Q: The target is a phage head-tail joining protein from Actinomycetes, possibly one domain of it: MFFFDSLVRVRAGTRTDRGGNTVPDWSADKVVRVPVGQLNIQPSSQAEGSSTSSGAADPTRTAVVTGWRVQSAEGTRPDITAADRLEWRGMVLEVEGEVAEWSDPLTGAVHHVEFTMTRATG

The starting nanobody, numbered sequentially along its chain: QVQLQESGGGLVQAGGSLRLSCAASGSISSMDLVGWYRQAPGKQRELVAHSFSGGNTSYADSVKGRFTISRDNAKNTVYLQMNSLKPEDTAVYYCNALKYRNEGLADDYWGQGTQVTVSS

A model of the two together, with the target as the first chain:
């Protein structure tokens, strides 16, 4: 497995709303963008299209990748949380579920992280 | 503090080519990534291409095979070669550079933009 992929992590800033609540601020001047390297990014899910699956002949529909599995290189723990957005290959993506941290059973140190990312709905 | 200035935009017919340049006031070889973004009227700014310090590049699917990002570290300049241009490529194109600092912080530099208009 090779770890040559890179992306940009985008993290919201914060602001206080009129009710005193801390809420995310995704405005361009408040987000913090950080490059993250040493990743392996592979397709993990597809929305399959088939002329036979719809009951109608639609031969132009093909499988479309809808999700990607991300794994960091051994000995790395990139600072990515489930609330972050990711810029990769012209897409804005969101973490699906949680970021899993895997520990080295011999040392107890973080061995790497893994997560799934999907295209942000807006 | 680094300043970025784009040039090379203009009006071109569909199928034509343009080369955008982004001159930096500081070293681009020290940046963790440089990139091009674009914003069409009424739309959000979108990523076009990244060039990472390790030499890897990535492209939006809509431009892959037509656009090429490159850099000339000696001239502190980033390029975007745009071939087979389509009306959908009409936008203001922005140069971006990111430099990692520490503790989740990075310096995030943007240019002022250059207009590209592709007529059909």
């Amino acid at each position: 497995m090779f770890f040559f992929d890179s992306l940009v992590r985008v993290r919201a800033g914060t602001r206080t709303d009129r009710g005193g609540n801390t809420v995310p601020d995704w405005s361009a001047d408040k987000v913090v963008r950080v490059p993250v390297g040493q990743l392996n990014i592979q397709p993990s899910s597809q929305a399959e299209g088939s002329s036979t699956s719809s009951g109608a002949a639609d031969p132009t529909r093909t499988a479309v990748v809808t999700g990607w599995r991300v794994q960091s290189a051994e000995g790395t723990r990139p600072d990515i949380t489930a609330a972050d957005r990711l810029e990769w290959r012209g897409m804005v993506l969101e973490v699906e579920g949680e970021v899993a941290e895997w520990s080295d059973p011999l040392t107890g140190a973080v061995h790497h992280v893994e997560f799934t990312m999907t295209r942000a709905t807006g | 503090q680094v300043q970025l200035q784009e040039s090379g935009g203009g009006l071109v017919q569909a199928g034509g080519s343009l080369r955008l340049s982004c001159a930096a006031s500081g070293s681009i070889s020290s940046m963790d990534l440089v990139g091009w973004y674009r914003q069409a009227p009424g739309k959000q700014r979108e990523l076009v291409a990244h060039s990472f310090s390790g030499g890897n590049t990535s492209y939006a699917d809509s431009v892959k095979g037509r656009f090429t990002i490159s850099r000339d570290n000696a001239k502190n300049t980033v390029y975007l070669q745009m071939n087979s241009l389509k009306p959908e490529d009409t936008a203001v194109y922005y140069c971006n550079a990111l430099k990692y600092r520490n503790e989740g912080l990075a310096d995030d530099y943007w240019g002022q933009g250059t207009q590209v208009t592709v007529s059909s």

A: Every structure and effect here is predicted, and none rests on binding measurements.

Q: The binder's His50, in CDR2, grazes the target's Val8, Arg33 and Glu87. Is H50F likely to make the binder stickier?

A: No, likely far less sticky, and the mutant cannot be placed reliably on the target. Phenylalanine keeps a ring but loses histidine's polar nitrogens, which may matter beside charged side chains.

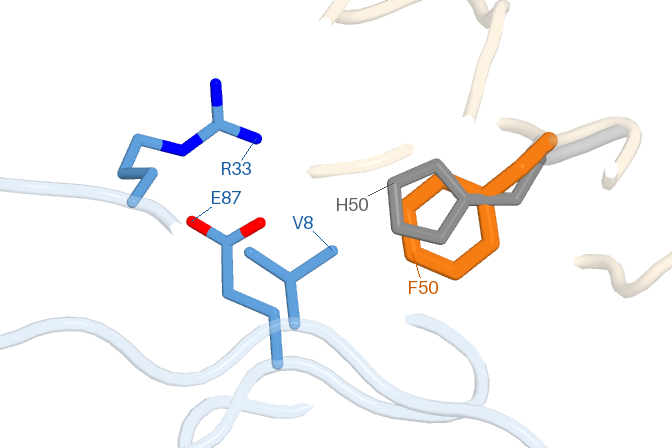
H50F, overlaid on the earlier pose, near the target's Val8, Arg33 and Glu87, with the old side chain gray, the new one orange and target residues blue. In every panel, a dashed line is a polar contact in that particular model; the discussion ignores those that don't recur across predictions.

Q: Ala106, in the binder's CDR3, rests against the target's Val34. With A106I, would the complex be more or less stable?

A: Much less stable, by prediction, with no dependable binding position. Isoleucine is also hydrophobic, but its branched bulk may not fit where a methyl group does.

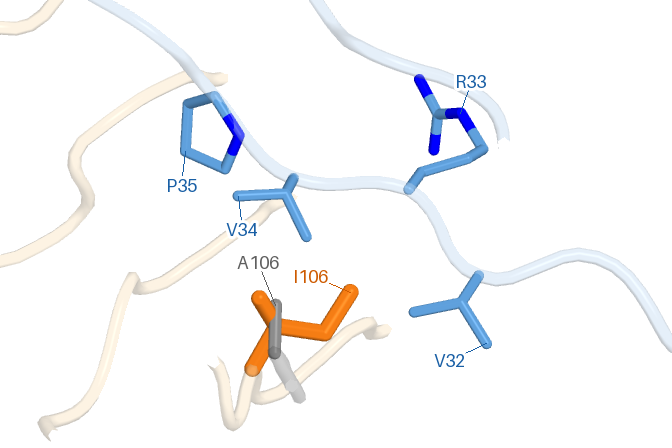
A106I beside the target's Val32, Arg33, Val34 and Pro35.

Q: The binder's Ser58, in CDR2, brushes the target's Arg89, and Tyr100, in CDR3, lies against the target's Val34. Summarise the binding consequence of S58N with Y100W.

A: Greatly reduced predicted binding. Both side chains grow, but the mutant's placement is uncertain and neither substitution can be blamed individually.

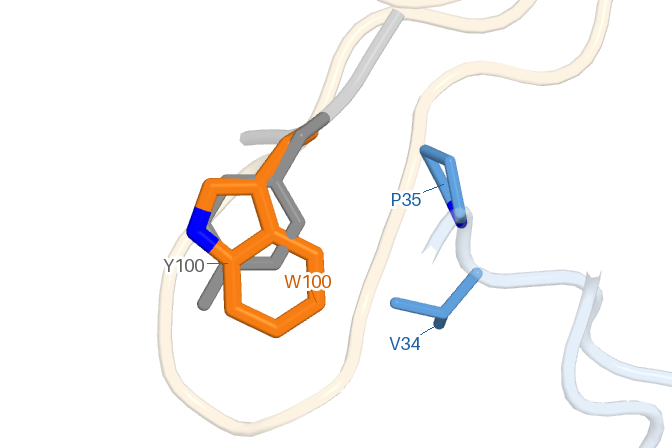
Y100W beside the target's Val34 and Pro35.

Q: In the binder's CDR3, Leu105 skims the target's Val34 and Asp108 forms a salt bridge with the target's Arg33. Suppose L105P and D108E were present. Would this be a poorer binder?

A: Yes, a far poorer one is predicted, with no trustworthy arrangement of the complex. Proline restricts the loop, and glutamate holds the same charge farther out. Either could disturb the fit.

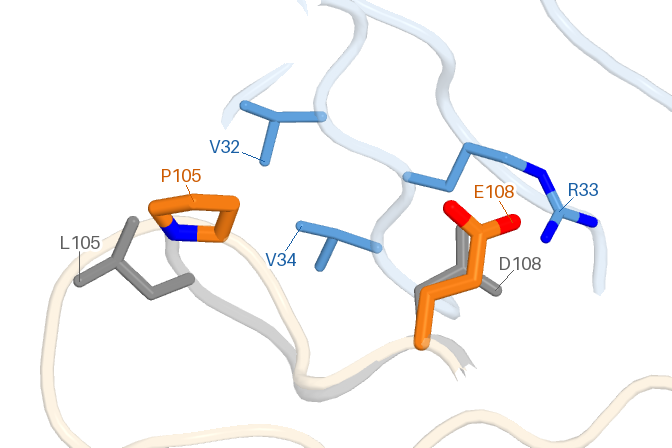
D108E and L105P, overlaid on the earlier pose, near the target's Val32, Arg33 and Val34.

Q: The binder's Gly104, in CDR3, just reaches the target's Arg9, Val32, Val34 and Asp79. What is the expected outcome of G104L?

A: Probably much diminished binding, and the new contacts cannot be established. Leucine may crowd this spot, or the loop may need a backbone shape that glycine adopts more easily.

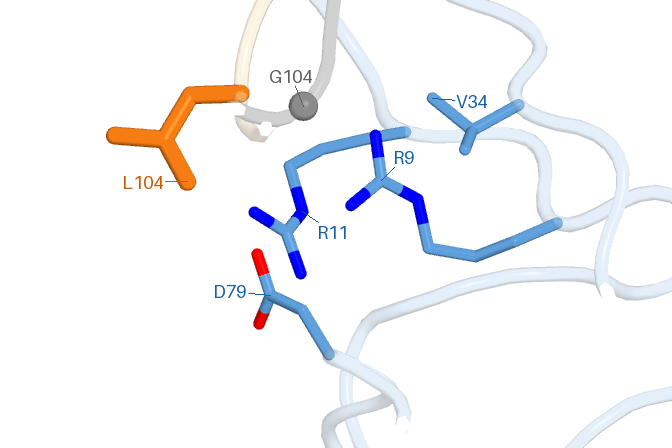
G104L beside the target's Arg9, Arg11, Val34 and Asp79.

Q: The binder's Tyr100 meets the target's Val34, and its Asp108 pairs with the target's Arg33. Does it bind better with Y100R and D108T?

A: No, worse in the prediction, and its position is unclear. One substitution puts a charge by a hydrophobic residue and the other removes the salt bridge's acid, so either might be responsible.

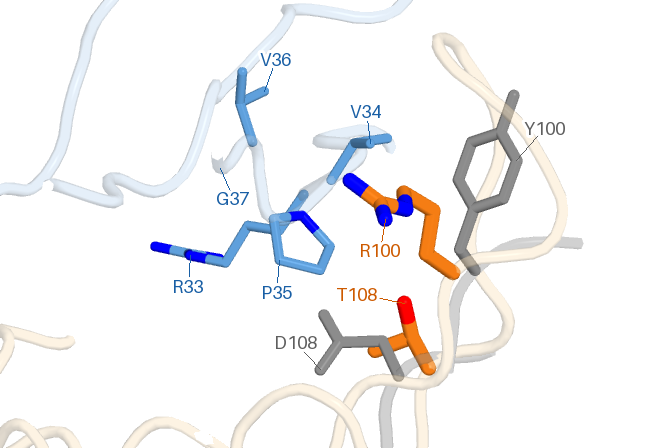
Y100R and D108T near the target's Arg33, Val34, Pro35, Val36 and Gly37.

Q: The binder's Leu98, in CDR3, nestles against the target's Val8, Arg33 and Pro35, with its Tyr100 on the target's Val34. Are L98R and Y100P likely to make it stickier?

A: No, likely much less sticky, and no convincing complex emerges. Arginine would bring positive charge close to the target's Arg33, while proline removes an aromatic ring and constrains CDR3. Their effects cannot be separated.

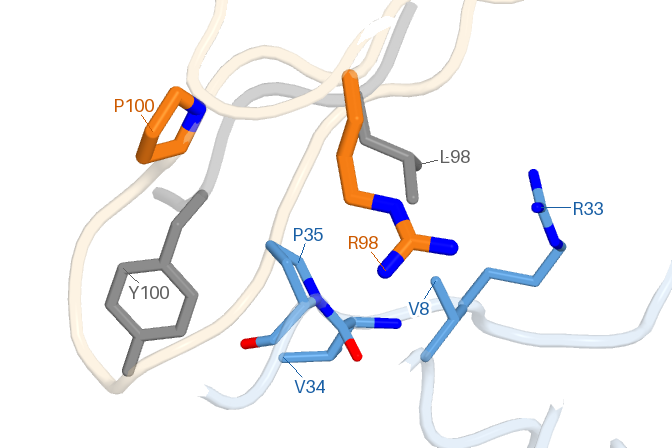
L98R and Y100P, overlaid on the earlier pose, near the target's Val8, Arg33, Val34 and Pro35.

Q: The binder's Leu33, in CDR1, contacts the target's Pro35, while its Tyr100 and Ala106 contact the target's Val34. With L33Y, Y100L and A106R, would the complex be more or less stable?

A: Far less stable, as modelled, with the binder's placement unresolved. Crowding at position 106 would agree with A106I, though the other substitutions could contribute.

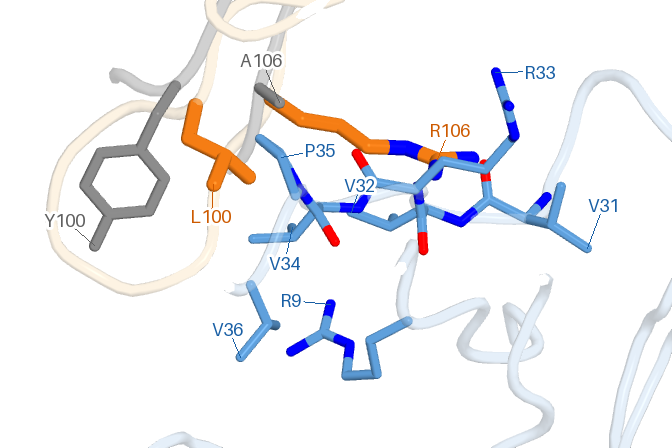
A106R and Y100L near the target's Arg9 and its stretch from Val31 to Val36.

Q: The binder's Asn56, in CDR2, hydrogen-bonds to the backbone of the target's Phe4. Its Leu98 meets the target's Val8, Arg33 and Pro35, and its Leu105 grazes Val34 there. Summarise the consequence of N56S, L98M and L105P.

A: Sharply reduced predicted binding, without a reliable pose. L105P has now appeared in two weaker mutants, but never alone, so the cause stays open.

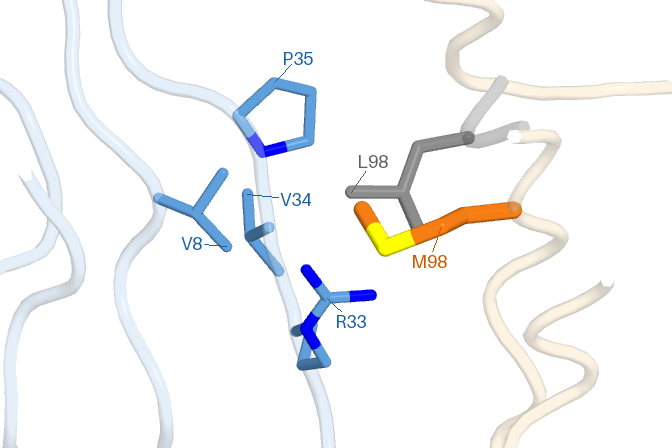
L98M beside the target's Val8, Arg33, Val34 and Pro35.

Q: The binder's Leu33 sits on the target's Pro35, and its Asn56 bonds to the target's Phe4 backbone. Suppose L33M and N56P were present. Would this be a poorer binder?

A: No, a far better one is predicted, and it becomes the running best. Met33 lightly touches the target's Val8 and Arg33, and Pro56 brushes the target's Phe4 and Ser6, without the hydrogen bond. Such faint contacts hardly explain the gain. Proline may steady CDR2, or flexible methionine may fit more easily, but neither is isolated.

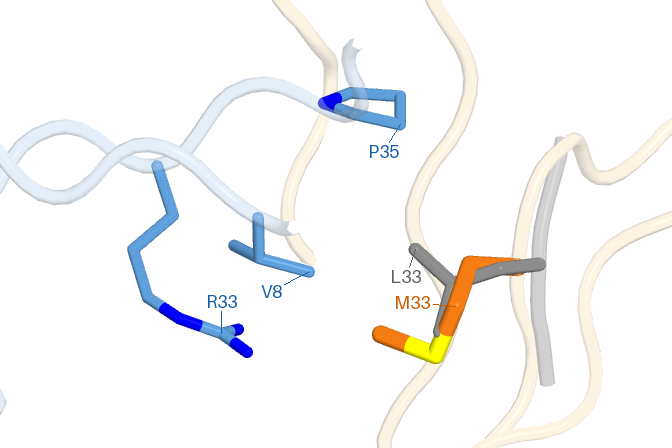
L33M beside the target's Val8, Arg33 and Pro35.

Q: In this running best, the binder's Asn96, in CDR3, hydrogen-bonds to the target's Arg33. What is the expected outcome of N96D?

A: Probably diminished binding, although Asp96 forms a salt bridge with that arginine. The binder's Asp108 already pairs with it, so a second acid may add little while being costly to strip of water.

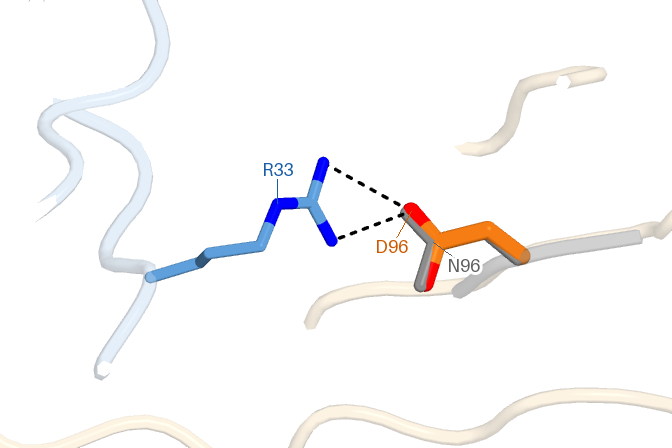
N96D beside the target's Arg33.

Q: The binder's Ser58 now lies against the target's Arg89. Does it bind better with S58N alone?

A: Yes, better by prediction, making this the running best. Asn58 keeps that contact. The binder's Leu47 gains contact with the target's Trp88, while its His50 eases off the target's Val8. A small shift in seating may account for the gain.

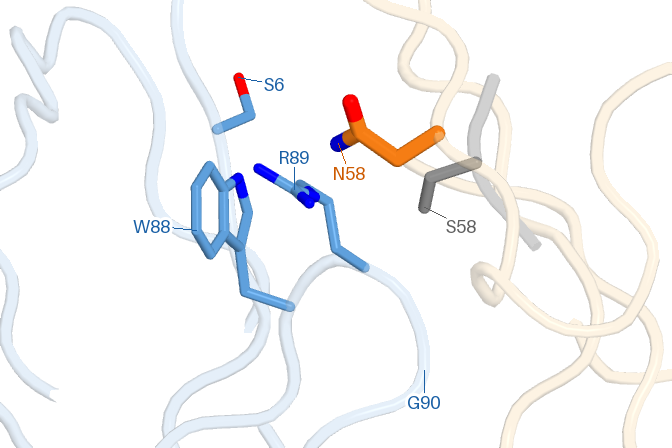
S58N near the target's Ser6, Trp88, Arg89 and Gly90.

Q: The binder's Leu98 still meets the target's Val8, Arg33 and Pro35. Is L98I likely to make it stickier?

A: No, likely far less sticky, with no well-defined complex. Isoleucine matches leucine in size but branches nearer the backbone, which suggests that this site is sensitive to shape.

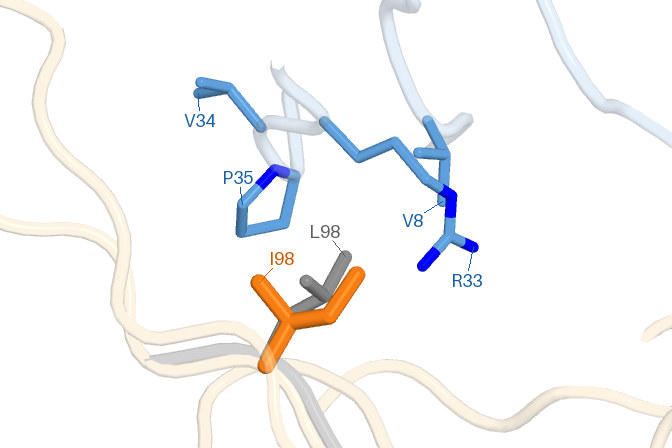
L98I, overlaid on the earlier pose, near the target's Val8, Arg33, Val34 and Pro35.

Q: The binder's Asp108 presses against the target's Arg33 and forms a salt bridge with it. With D108P, would the complex be more or less stable?

A: Much less stable in the prediction, and its geometry is uncertain. Proline removes the charge and restricts the base of CDR3. Together with the glutamate and threonine mutants, this hints that aspartate's charge and length both matter.

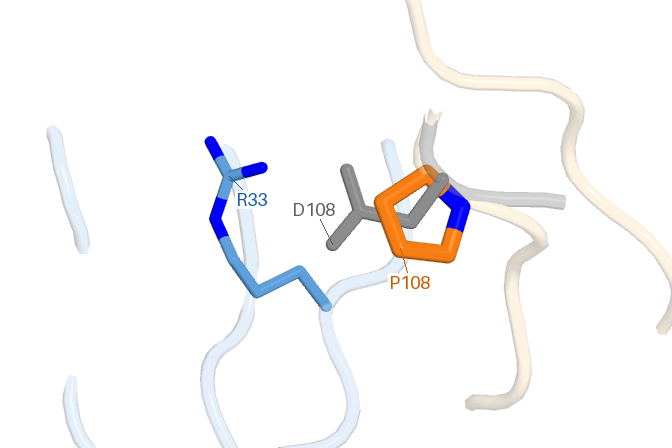
D108P, overlaid on the earlier pose, near the target's Arg33.

Q: Back at the binder's Leu98, against the target's Val8, Arg33 and Pro35, summarise the consequence of L98V.

A: Greatly reduced predicted binding, with no credible placement. Valine is shorter and branches early, like isoleucine. Hydrophobicity alone is apparently insufficient here.

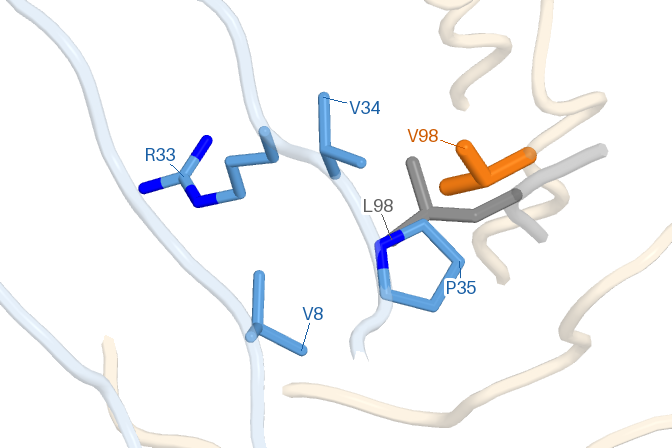
L98V beside the target's Val8, Arg33, Val34 and Pro35.

Q: The binder's Met33 now skims the target's Val8 and Pro35, and its Pro56 rests on the target's Phe4, Asp5 and Ser6. Suppose M33L and P56G were present. Would this be a poorer binder?

A: Yes, a much poorer one is expected, and its pose is doubtful. Restoring leucine while swapping rigid proline for flexible glycine supports the value of the Met33 and Pro56 pair, without showing which matters more.

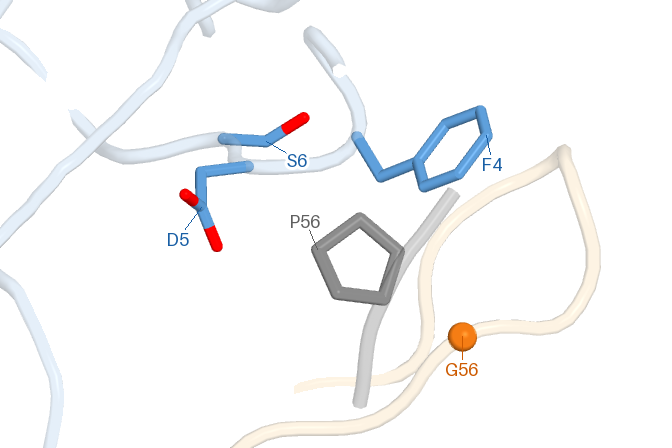
P56G, overlaid on the earlier pose, near the target's Phe4, Asp5 and Ser6.

Q: The binder's Phe52, in CDR2, covers the target's Ser6, Leu7, Val8 and Pro35. What is the expected outcome of F52K?

A: Probably much diminished binding, with no dependable picture of the contacts. A charged, flexible lysine is presumably a poor replacement for a flat ring on this largely nonpolar patch.

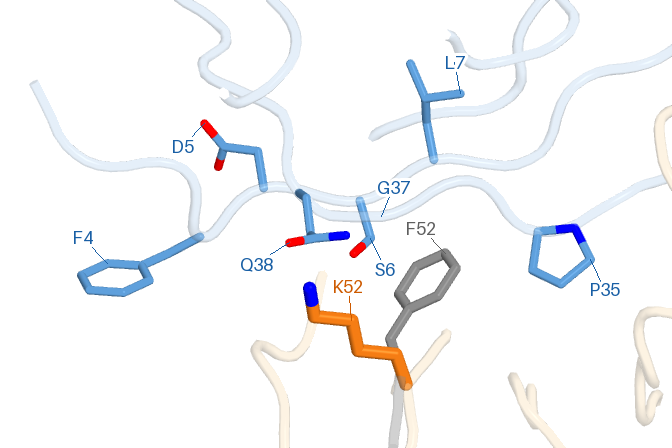
F52K near the target's Phe4, Asp5, Ser6, Leu7, Pro35, Gly37 and Gln38.

Q: The binder's Asn58 contacts the target's Arg89, which its CDR2 neighbour Tyr59 only grazes, and its Tyr100 lies on the target's Val34 and Pro35. Does it bind better with N58S, Y59F and Y100W?

A: Yes, better as predicted, so this becomes the running best. Ser58 stays against the target's Arg89, Phe59 brushes Arg89 and Gly90, and Trp100 rests on Pro35. The binder's Met33 and His50 settle onto the target's Val8, and His50 gains a hydrogen bond to the target's Glu87. Meanwhile, the binder's Leu47, Phe52 and Pro56 draw away from the target's Trp88, Pro35 and Phe4, respectively.

This reseating may explain the gain, but no single substitution earns the credit. Y100W also appeared in a much weaker mutant, so its effect may depend on its surroundings.

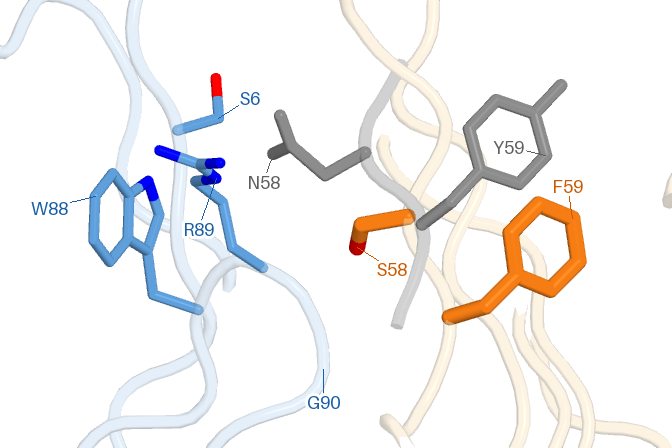
N58S and Y59F near the target's Ser6, Trp88, Arg89 and Gly90.

Q: Which design is best overall?

A: That last mutant, carrying L33M, N56P, Y59F and Y100W, with position 58 back to serine. It is predicted to bind far better than the start, and its interface is modelled with confidence.

Its sequence: QVQLQESGGGLVQAGGSLRLSCAASGSISSMDMVGWYRQAPGKQRELVAHSFSGGPTSFADSVKGRFTISRDNAKNTVYLQMNSLKPEDTAVYYCNALKWRNEGLADDYWGQGTQVTVSS

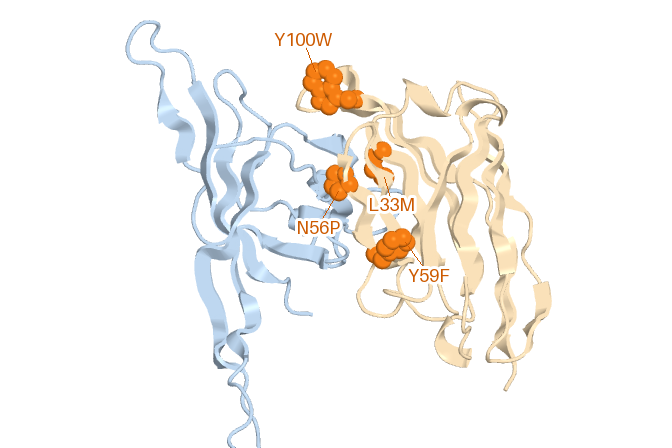
The final complex, with the target pale blue, the binder pale orange and side chains that differ from the start as orange spheres.

Q: What does this target want from a binder?

A: The predictions favor nonpolar cover for the target's strand residues Val8, Val34 and Pro35. The binder supplies leucine at 98, phenylalanine at 52, a small alanine at 106 and an aromatic ring at 100. Methionine at 33 and proline at 56 are favored as a pair.

The target's charges call for well-placed polar partners. Its Arg33 takes a salt bridge from the binder's Asp108 and hydrogen bonds from Asn96 and framework Tyr37, with Trp110 alongside. Its Glu87 hydrogen-bonds to the binder's Tyr37 and His50. A further salt bridge, never varied, joins the binder's Asp61 to the target's Arg119. Beside the target's Arg89, serine or asparagine can serve at binder position 58, depending on context.

In the binder, the predictions argue against isoleucine or valine at 98, bulk at 104 or 106, lysine at 52, phenylalanine at 50, an extra acid at 96 and replacing Asp108.